# Editing a minibinder against CadC

The target is the cadmium-sensing regulator CadC from Eubacteriales.

Target sequence: MANLNQSSEDITCQVWFCDEEKVQQIQAELEGVDGMSLILKALADDTRVKIAYALSKTEMCVCDVAKLIGASSNVASYHLRTLNHLGLARYRKDGKMVYYSLADEHIANLVREVFEYARERSRR

Starting binder sequence: SSAAENEALRREMDDLIDEMIDAIRSGSNALGLSKADLREYIEDTLEDFEAAKAKDSGSEAEANQKFIDILREKLRKLDAIQ

Modelled complex:
């Protein structure tokens, strides 16, 4: 019962009123962008998001990442390959060294904003 | 511990690969992952765990074998997607 006044006796009703035009505008914006949550799930690991943050600041090799997260090179390599296979990180070879960086500035900005938000809440 | 760290890693990989398979099956896939991309990822992961199993012993080798079996089943699930 949208926009109806409730009776004077007991008010237990819930009224729904939809702005159809506003909803349709947002629906149009979302068209063709399915599965955004997978991008967030790719980063939803405390260790992997720390690696992504570090890569947003500087390129790193596997041993740098292993030291950063306090884990074996196998664990570091897993996270880096995961980021790479998901298209979130890229690498370049320089002699015998392999250096990783984030593949896209939008992902770098996202990860930096997550870091800033978390840091601000820690200060509160 | 190292054993707890390895188990957590295997569990995280298990969950993420399932999410990627579901994304490919449903077509809800903003990462743009192809079936071929995910196949390569699973195959690379298998290679890593086969190498780890060869170096490990006891319960860790058994855990790695169980995970290898899980990964092979995920590969079959992926290949079944039309």

None of these binders has been made or tested, and all structures and effects on binding are predictions.

## Mutant 1: L9Y

Q: Does L9Y, in the binder's first helix, weaken binding?

A: Yes, it is predicted to. Binder Leu9 rests against target Tyr78, whereas the tyrosine mutant has no reliably modelled position on the target. Its larger, stiffer ring may fit poorly, though there are no dependable contacts to confirm this. The starting sequence remains the working design.

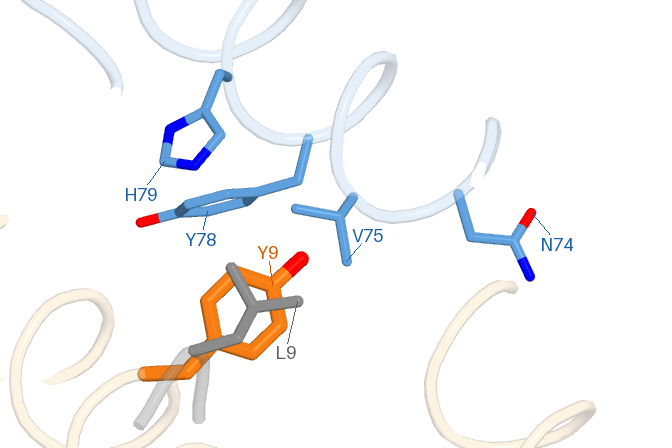
L9Y is shown with the old side chain in gray, the new one in orange, and target Asn74, Val75, Tyr78 and His79 in blue. In every panel, a dashed line is a polar contact in that particular model; the text counts only contacts that most of the models share.

## Mutant 2: A30M

Q: Would A30M, in the loop after the binder's first helix, help or hurt the interaction with the target?

A: Hurt, according to the prediction. Binder Ala30 makes a backbone hydrogen bond with target Asp34 and sits against target Gly35 and Ile39. With methionine, the binder's placement becomes uncertain. A long side chain may be hard to accommodate where the backbones come so close. Alanine stays.

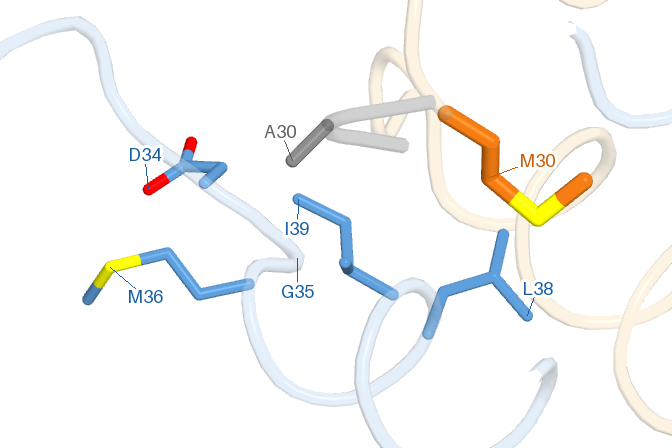
The A30M mutant is laid onto the earlier design's pose, beside target Asp34, Gly35, Met36, Leu38 and Ile39.

## Mutant 3: T45L

Q: Statement: T45L, in the binder's second helix, would impair recognition of the target. True?

A: Not true; recognition is predicted to improve. Binder Thr45 has no consistent partner, but leucine reaches target Tyr78, and binder Leu9 gains contact with target Val75. Leucine is longer, more hydrophobic and better suited to a helix, so it probably covers the aromatic ring more effectively. T45L enters the working design.

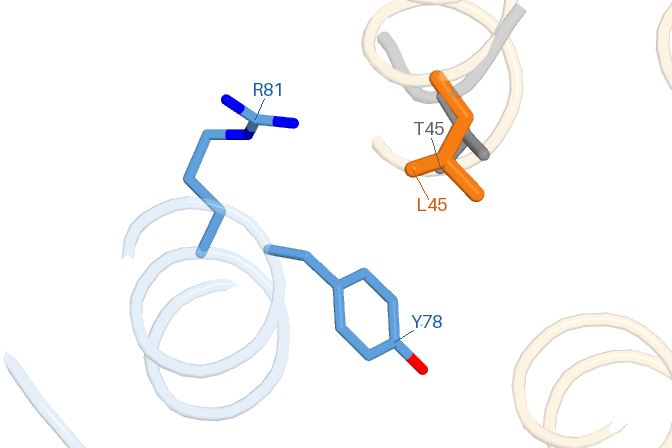
T45L is shown with target Tyr78 and Arg81.

## Mutant 4: E12D

Q: Does E12D, in the binder's first helix, weaken binding?

A: No, it greatly strengthens predicted binding. Both acids form a salt bridge with target Arg48 and a hydrogen bond with target Tyr78, and both lie near the like-charged target Asp45. The shorter aspartate gives up packing against Tyr78, while binder Met13 gains a backbone hydrogen bond to that residue.

Farther away, binder Met20 meets target His85, binder Ala30 trades target Gly35 and Ile39 for Val33, and binder Ser28 loses a hydrogen bond to target Asp34. Keeping the same polar partners with a shorter reach may let the binder seat better. E12D joins T45L in the working design.

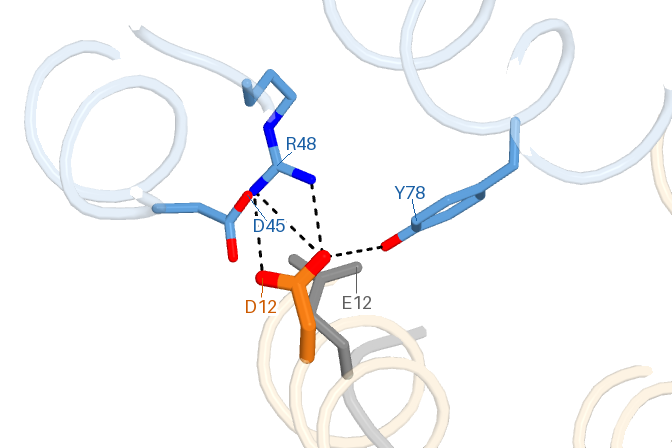
E12D is shown with target Asp45, Arg48 and Tyr78.

## Mutant 5: L45I

Q: Would L45I, in the binder's second helix, help or hurt the interaction?

A: Hurt, and by a large predicted margin. In the working design, Leu45 lies against target Tyr78 and Arg81, but isoleucine only grazes Tyr78. Nearby, binder Asp44 loses packing with target Arg81, and binder Asp48 loses its hydrogen bond to target Ser77. Isoleucine, like threonine, branches next to the backbone, which suggests that this site needs leucine's shape as well as its hydrophobicity. Leucine is kept.

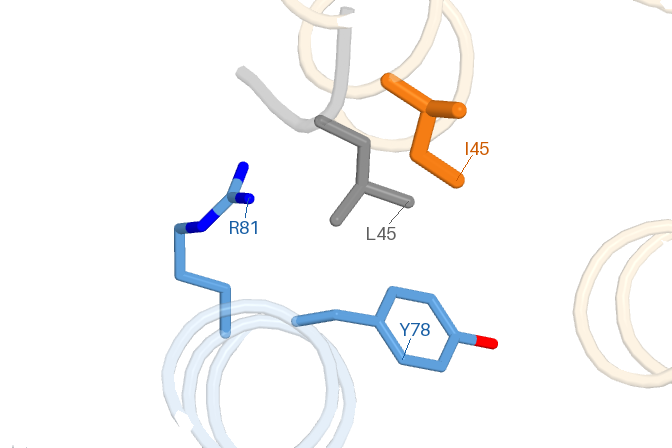
L45I appears beside target Tyr78 and Arg81.

## Mutant 6: D48S

Q: Statement: D48S, in the binder's second helix, would impair recognition. True?

A: True, recognition is expected to suffer. Binder Asp48 forms a hydrogen bond with target Ser77 and a salt bridge with target Arg81. Serine manages only a hydrogen bond to Arg81, and a short, neutral hydroxyl is probably a poor substitute for a carboxylate serving both partners. Aspartate stays.

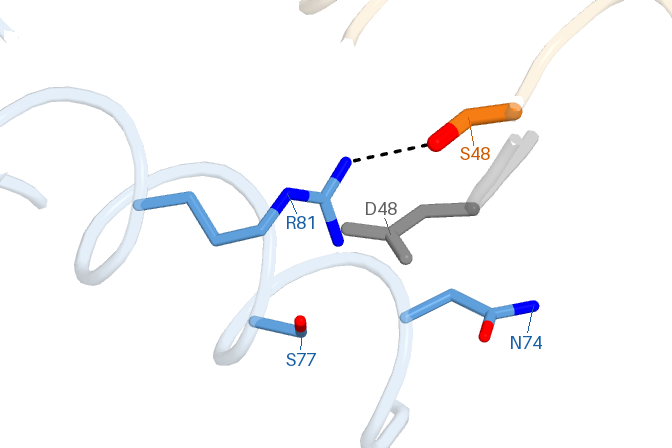
D48S is shown with target Asn74, Ser77 and Arg81.

## Mutant 7: A52H

Q: Does A52H, farther along the binder's second helix, weaken binding?

A: Yes, predicted binding falls sharply. Binder Ala52 fits against target Asn74, which histidine hardly contacts despite its size. Binder Met20 and Leu33 also part from target His85, and the binder's loop contacts shift. The ring may be too bulky for a spot that suits a methyl group, displacing the binder. The edit is dropped.

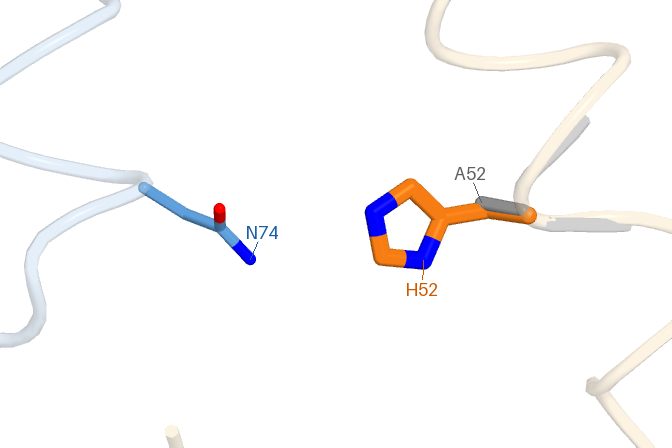
A52H is shown near target Asn74, with the old binder laid onto the new pose.

## Mutant 8: D44T

Q: Would D44T, in the binder's second helix, help or hurt the interaction?

A: Hurt, and badly, in the prediction. Binder Asp44 lies along target Arg81 and forms a salt bridge with it, while threonine merely brushes it. The backbone hydrogen bond between binder Met13 and target Tyr78 disappears too. The lost charge is a likely cause, and threonine's branched shape may add to the cost. The working design keeps aspartate.

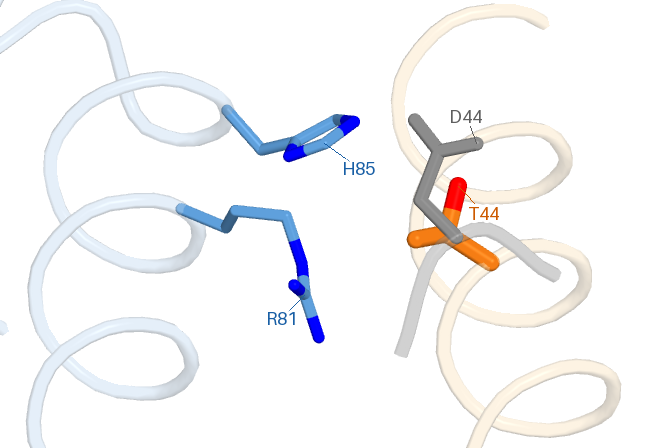
D44T appears beside target Arg81 and His85.

## Mutant 9: A30D

Q: Statement: A30D, in the binder's loop, would impair recognition. True?

A: Not true; predicted recognition stays about steady. Binder Ala30 touches target Val33 and pairs backbone to backbone with target Asp34. Aspartate instead leans on Asp34 and hydrogen bonds to its backbone, bringing two negative charges together. Gains and costs may cancel. Its compactness could explain why it is tolerated where methionine is not, although that edit belongs to an earlier design. Alanine is retained.

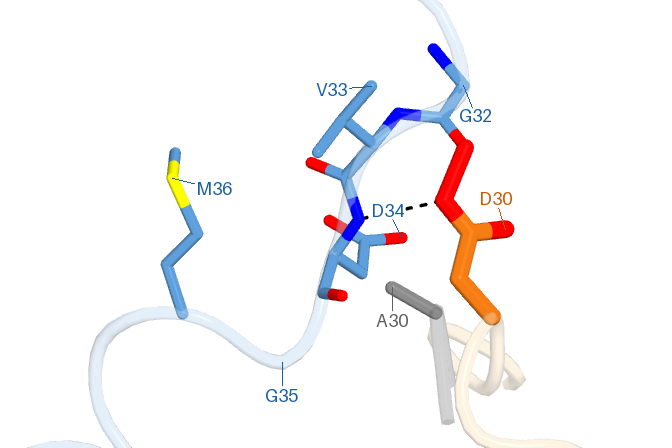
A30D is shown with the target stretch from Gly32 to Met36.

## Mutant 10: D12L

Q: Does D12L, in the binder's first helix, weaken binding?

A: Yes, the computed loss is large. Leucine touches target Asp45 and removes the like-charge pairing there, but it cannot reproduce aspartate's salt bridge to target Arg48 or hydrogen bond to target Tyr78. Binder Met13 also loses its backbone bond to Tyr78. These polar links appear to be worth much more than relief from repulsion. Aspartate remains.

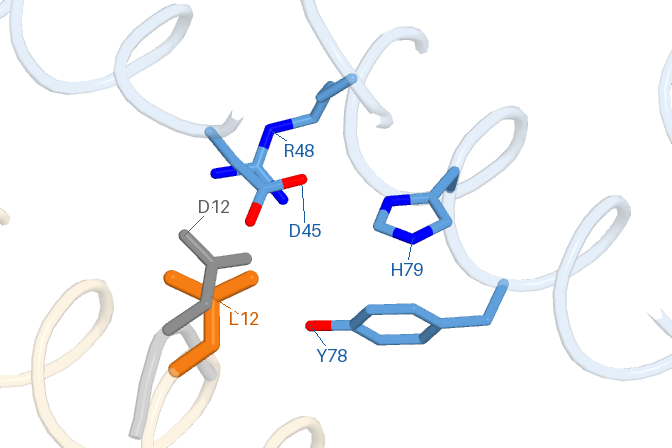
D12L is shown with target Asp45, Arg48, Tyr78 and His79.

## Mutant 11: F49M

Q: Would F49M, in the binder's second helix, help or hurt the interaction?

A: Hurt, with a steep drop in predicted binding. Binder Phe49 presses against target Asn74 and Tyr78, whereas methionine finds no lasting contact. Binder Met20 and Leu33 also leave target His85, and new contacts elsewhere do not compensate. A broad, rigid ring probably fills this space in a way that a flexible chain cannot. Phenylalanine stays.

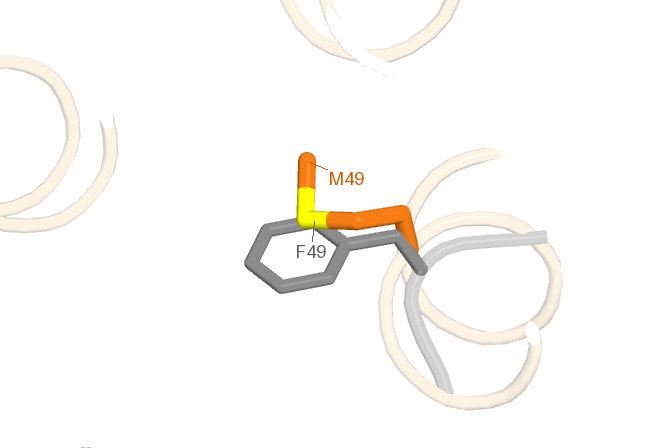
F49M is shown with the old binder laid onto the new pose and no target residue near enough to draw.

## Mutant 12: L9M

Q: Statement: L9M, in the binder's first helix, would impair recognition. True?

A: Not true; modelled recognition is essentially unchanged. Methionine contacts target Val75 and Tyr78 just as leucine does, so a pliable hydrophobic chain of similar volume seems sufficient. Binder Leu16 gains contact with target Lys41, and binder Asn29 gains a backbone bond to target Asp34, without clear benefit. The working design keeps leucine.

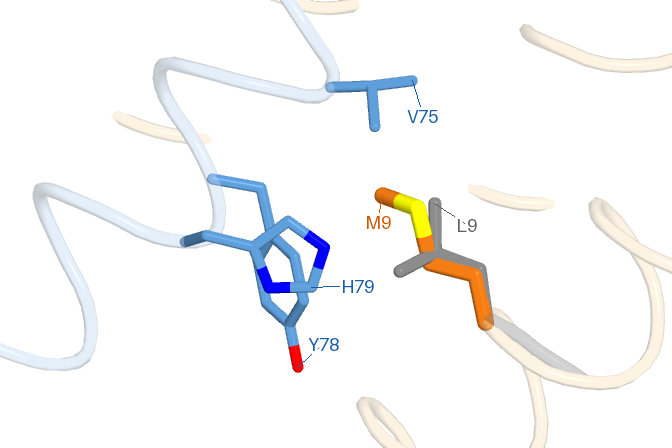
L9M appears beside target Val75, Tyr78 and His79.

## Mutant 13: D12K

Q: Does D12K, a charge reversal in the binder's first helix, weaken binding?

A: Yes, it is predicted to weaken it severely. Lysine forms a salt bridge with target Asp45 but forfeits aspartate's links to target Arg48 and Tyr78. The backbone bond from binder Met13 to Tyr78 is again lost. Salt bridges are apparently not interchangeable here, perhaps because the acid's pair of partners also holds the helix in position. The edit is not carried forward.

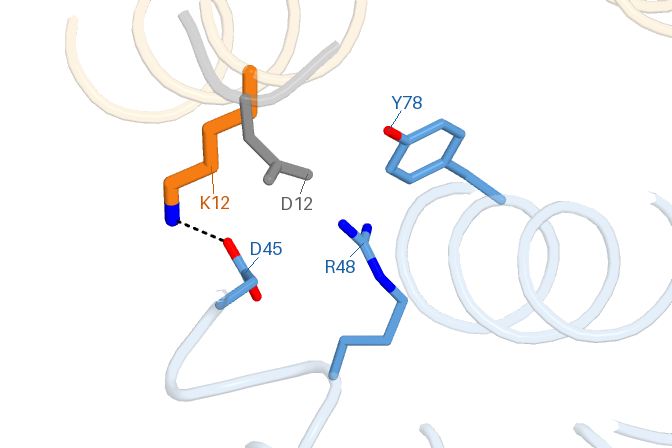
D12K is shown with target Asp45, Arg48 and Tyr78.

## Mutant 14: M20Y

Q: Would M20Y, in the binder's first helix, help or hurt the interaction?

A: Hurt, and the predicted penalty is large. Binder Met20 spans target His85 and Leu86, while tyrosine keeps only Leu86. The binder's Leu33 and Leu38 also lose His85, and its Phe49 loses target Tyr78. A rigid ring may wedge apart surfaces to which methionine can conform. Methionine is kept.

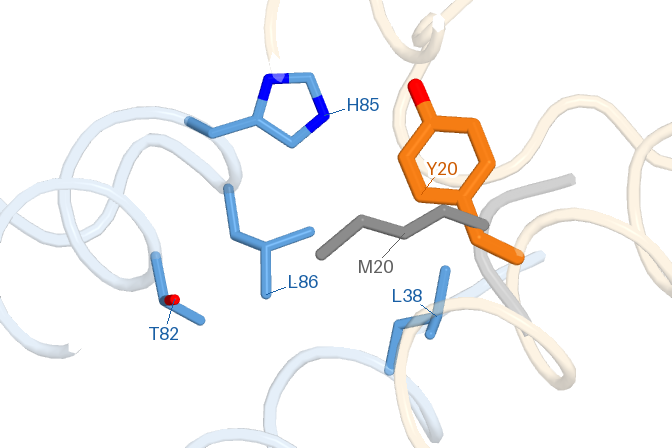
M20Y is shown with target Leu38, Thr82, His85 and Leu86.

## Mutant 15: L33I

Q: Statement: L33I, in the binder's loop, would impair recognition. True?

A: Not true; recognition is expected to stay about level. Isoleucine preserves leucine's contact with target His85 and adds target Leu86. Binder Leu31 picks up target Gly35, but binder Ala30 loses target Val33 and its backbone bond with target Asp34. The loop seems to exchange contacts of similar value. Leucine stays.

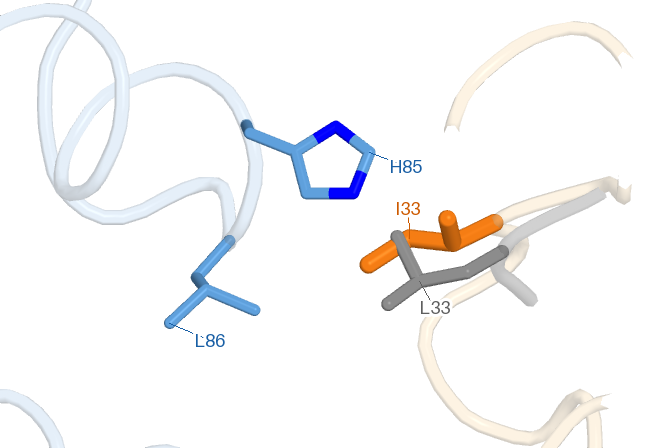
L33I appears beside target His85 and Leu86.

## Mutant 16: L9F

Q: Does L9F, in the binder's first helix, weaken binding?

A: Yes, predicted binding is much weaker. Where leucine contacts target Val75 and Tyr78, phenylalanine contacts target Tyr78 and His79. Binder Asp12 and Met13 both lose their hydrogen bonds to Tyr78, and Met13 no longer rests against it. Taken with L9Y and L9M, this suggests that an aromatic ring here disrupts the fit around Tyr78. The working design is unchanged.

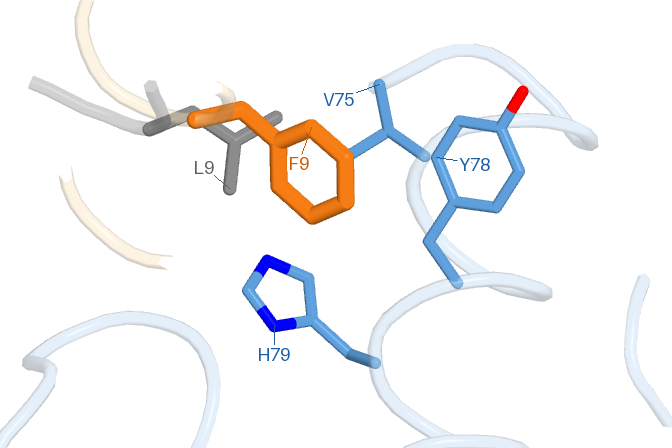
L9F is shown with target Val75, Tyr78 and His79.

## The final design: E12D and T45L

The best design overall carries E12D and T45L, and is predicted to bind far better than the starting binder, with a confidently modelled interface.

Final sequence: SSAAENEALRRDMDDLIDEMIDAIRSGSNALGLSKADLREYIEDLLEDFEAAKAKDSGSEAEANQKFIDILREKLRKLDAIQ

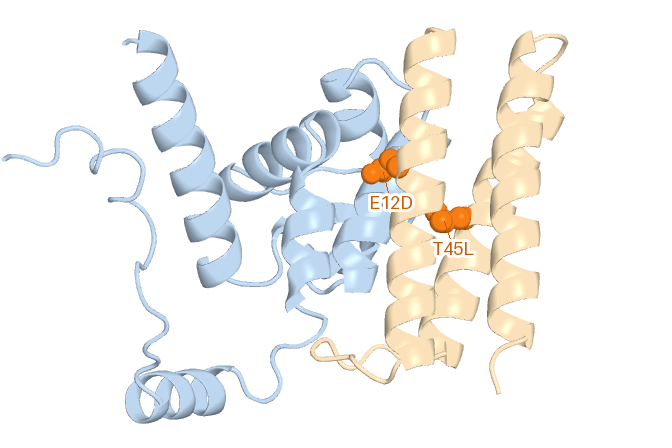
The final complex is shown with the target in pale blue, the binder in pale orange, and the side chains changed by E12D and T45L as orange spheres.

## What CadC wants from a binder

The predictions favor a close fit around target Tyr78. On the binder, that means leucine or methionine at position 9, leucine at 45 and phenylalanine at 49, supported by Met13. Shape appears to matter as much as hydrophobicity, since aromatic rings at 9, threonine or isoleucine at 45, and methionine at 49 all fare worse.

They also favor acids facing the target's arginines. Binder Asp44 and Asp48 pair with target Arg81, and the neutral replacements tried lower predicted binding. At binder position 12, facing target Arg48, aspartate is strongly preferred to glutamate, leucine or lysine, despite the nearby target Asp45.

Elsewhere, the predictions favor a small alanine at binder position 52, against target Asn74, and a flexible methionine at 20, against target His85 and Leu86, with bulky rings best avoided at both. The binder's loop tolerates aspartate at 30 or isoleucine at 33 without gaining from either, while methionine at 30 is disfavored.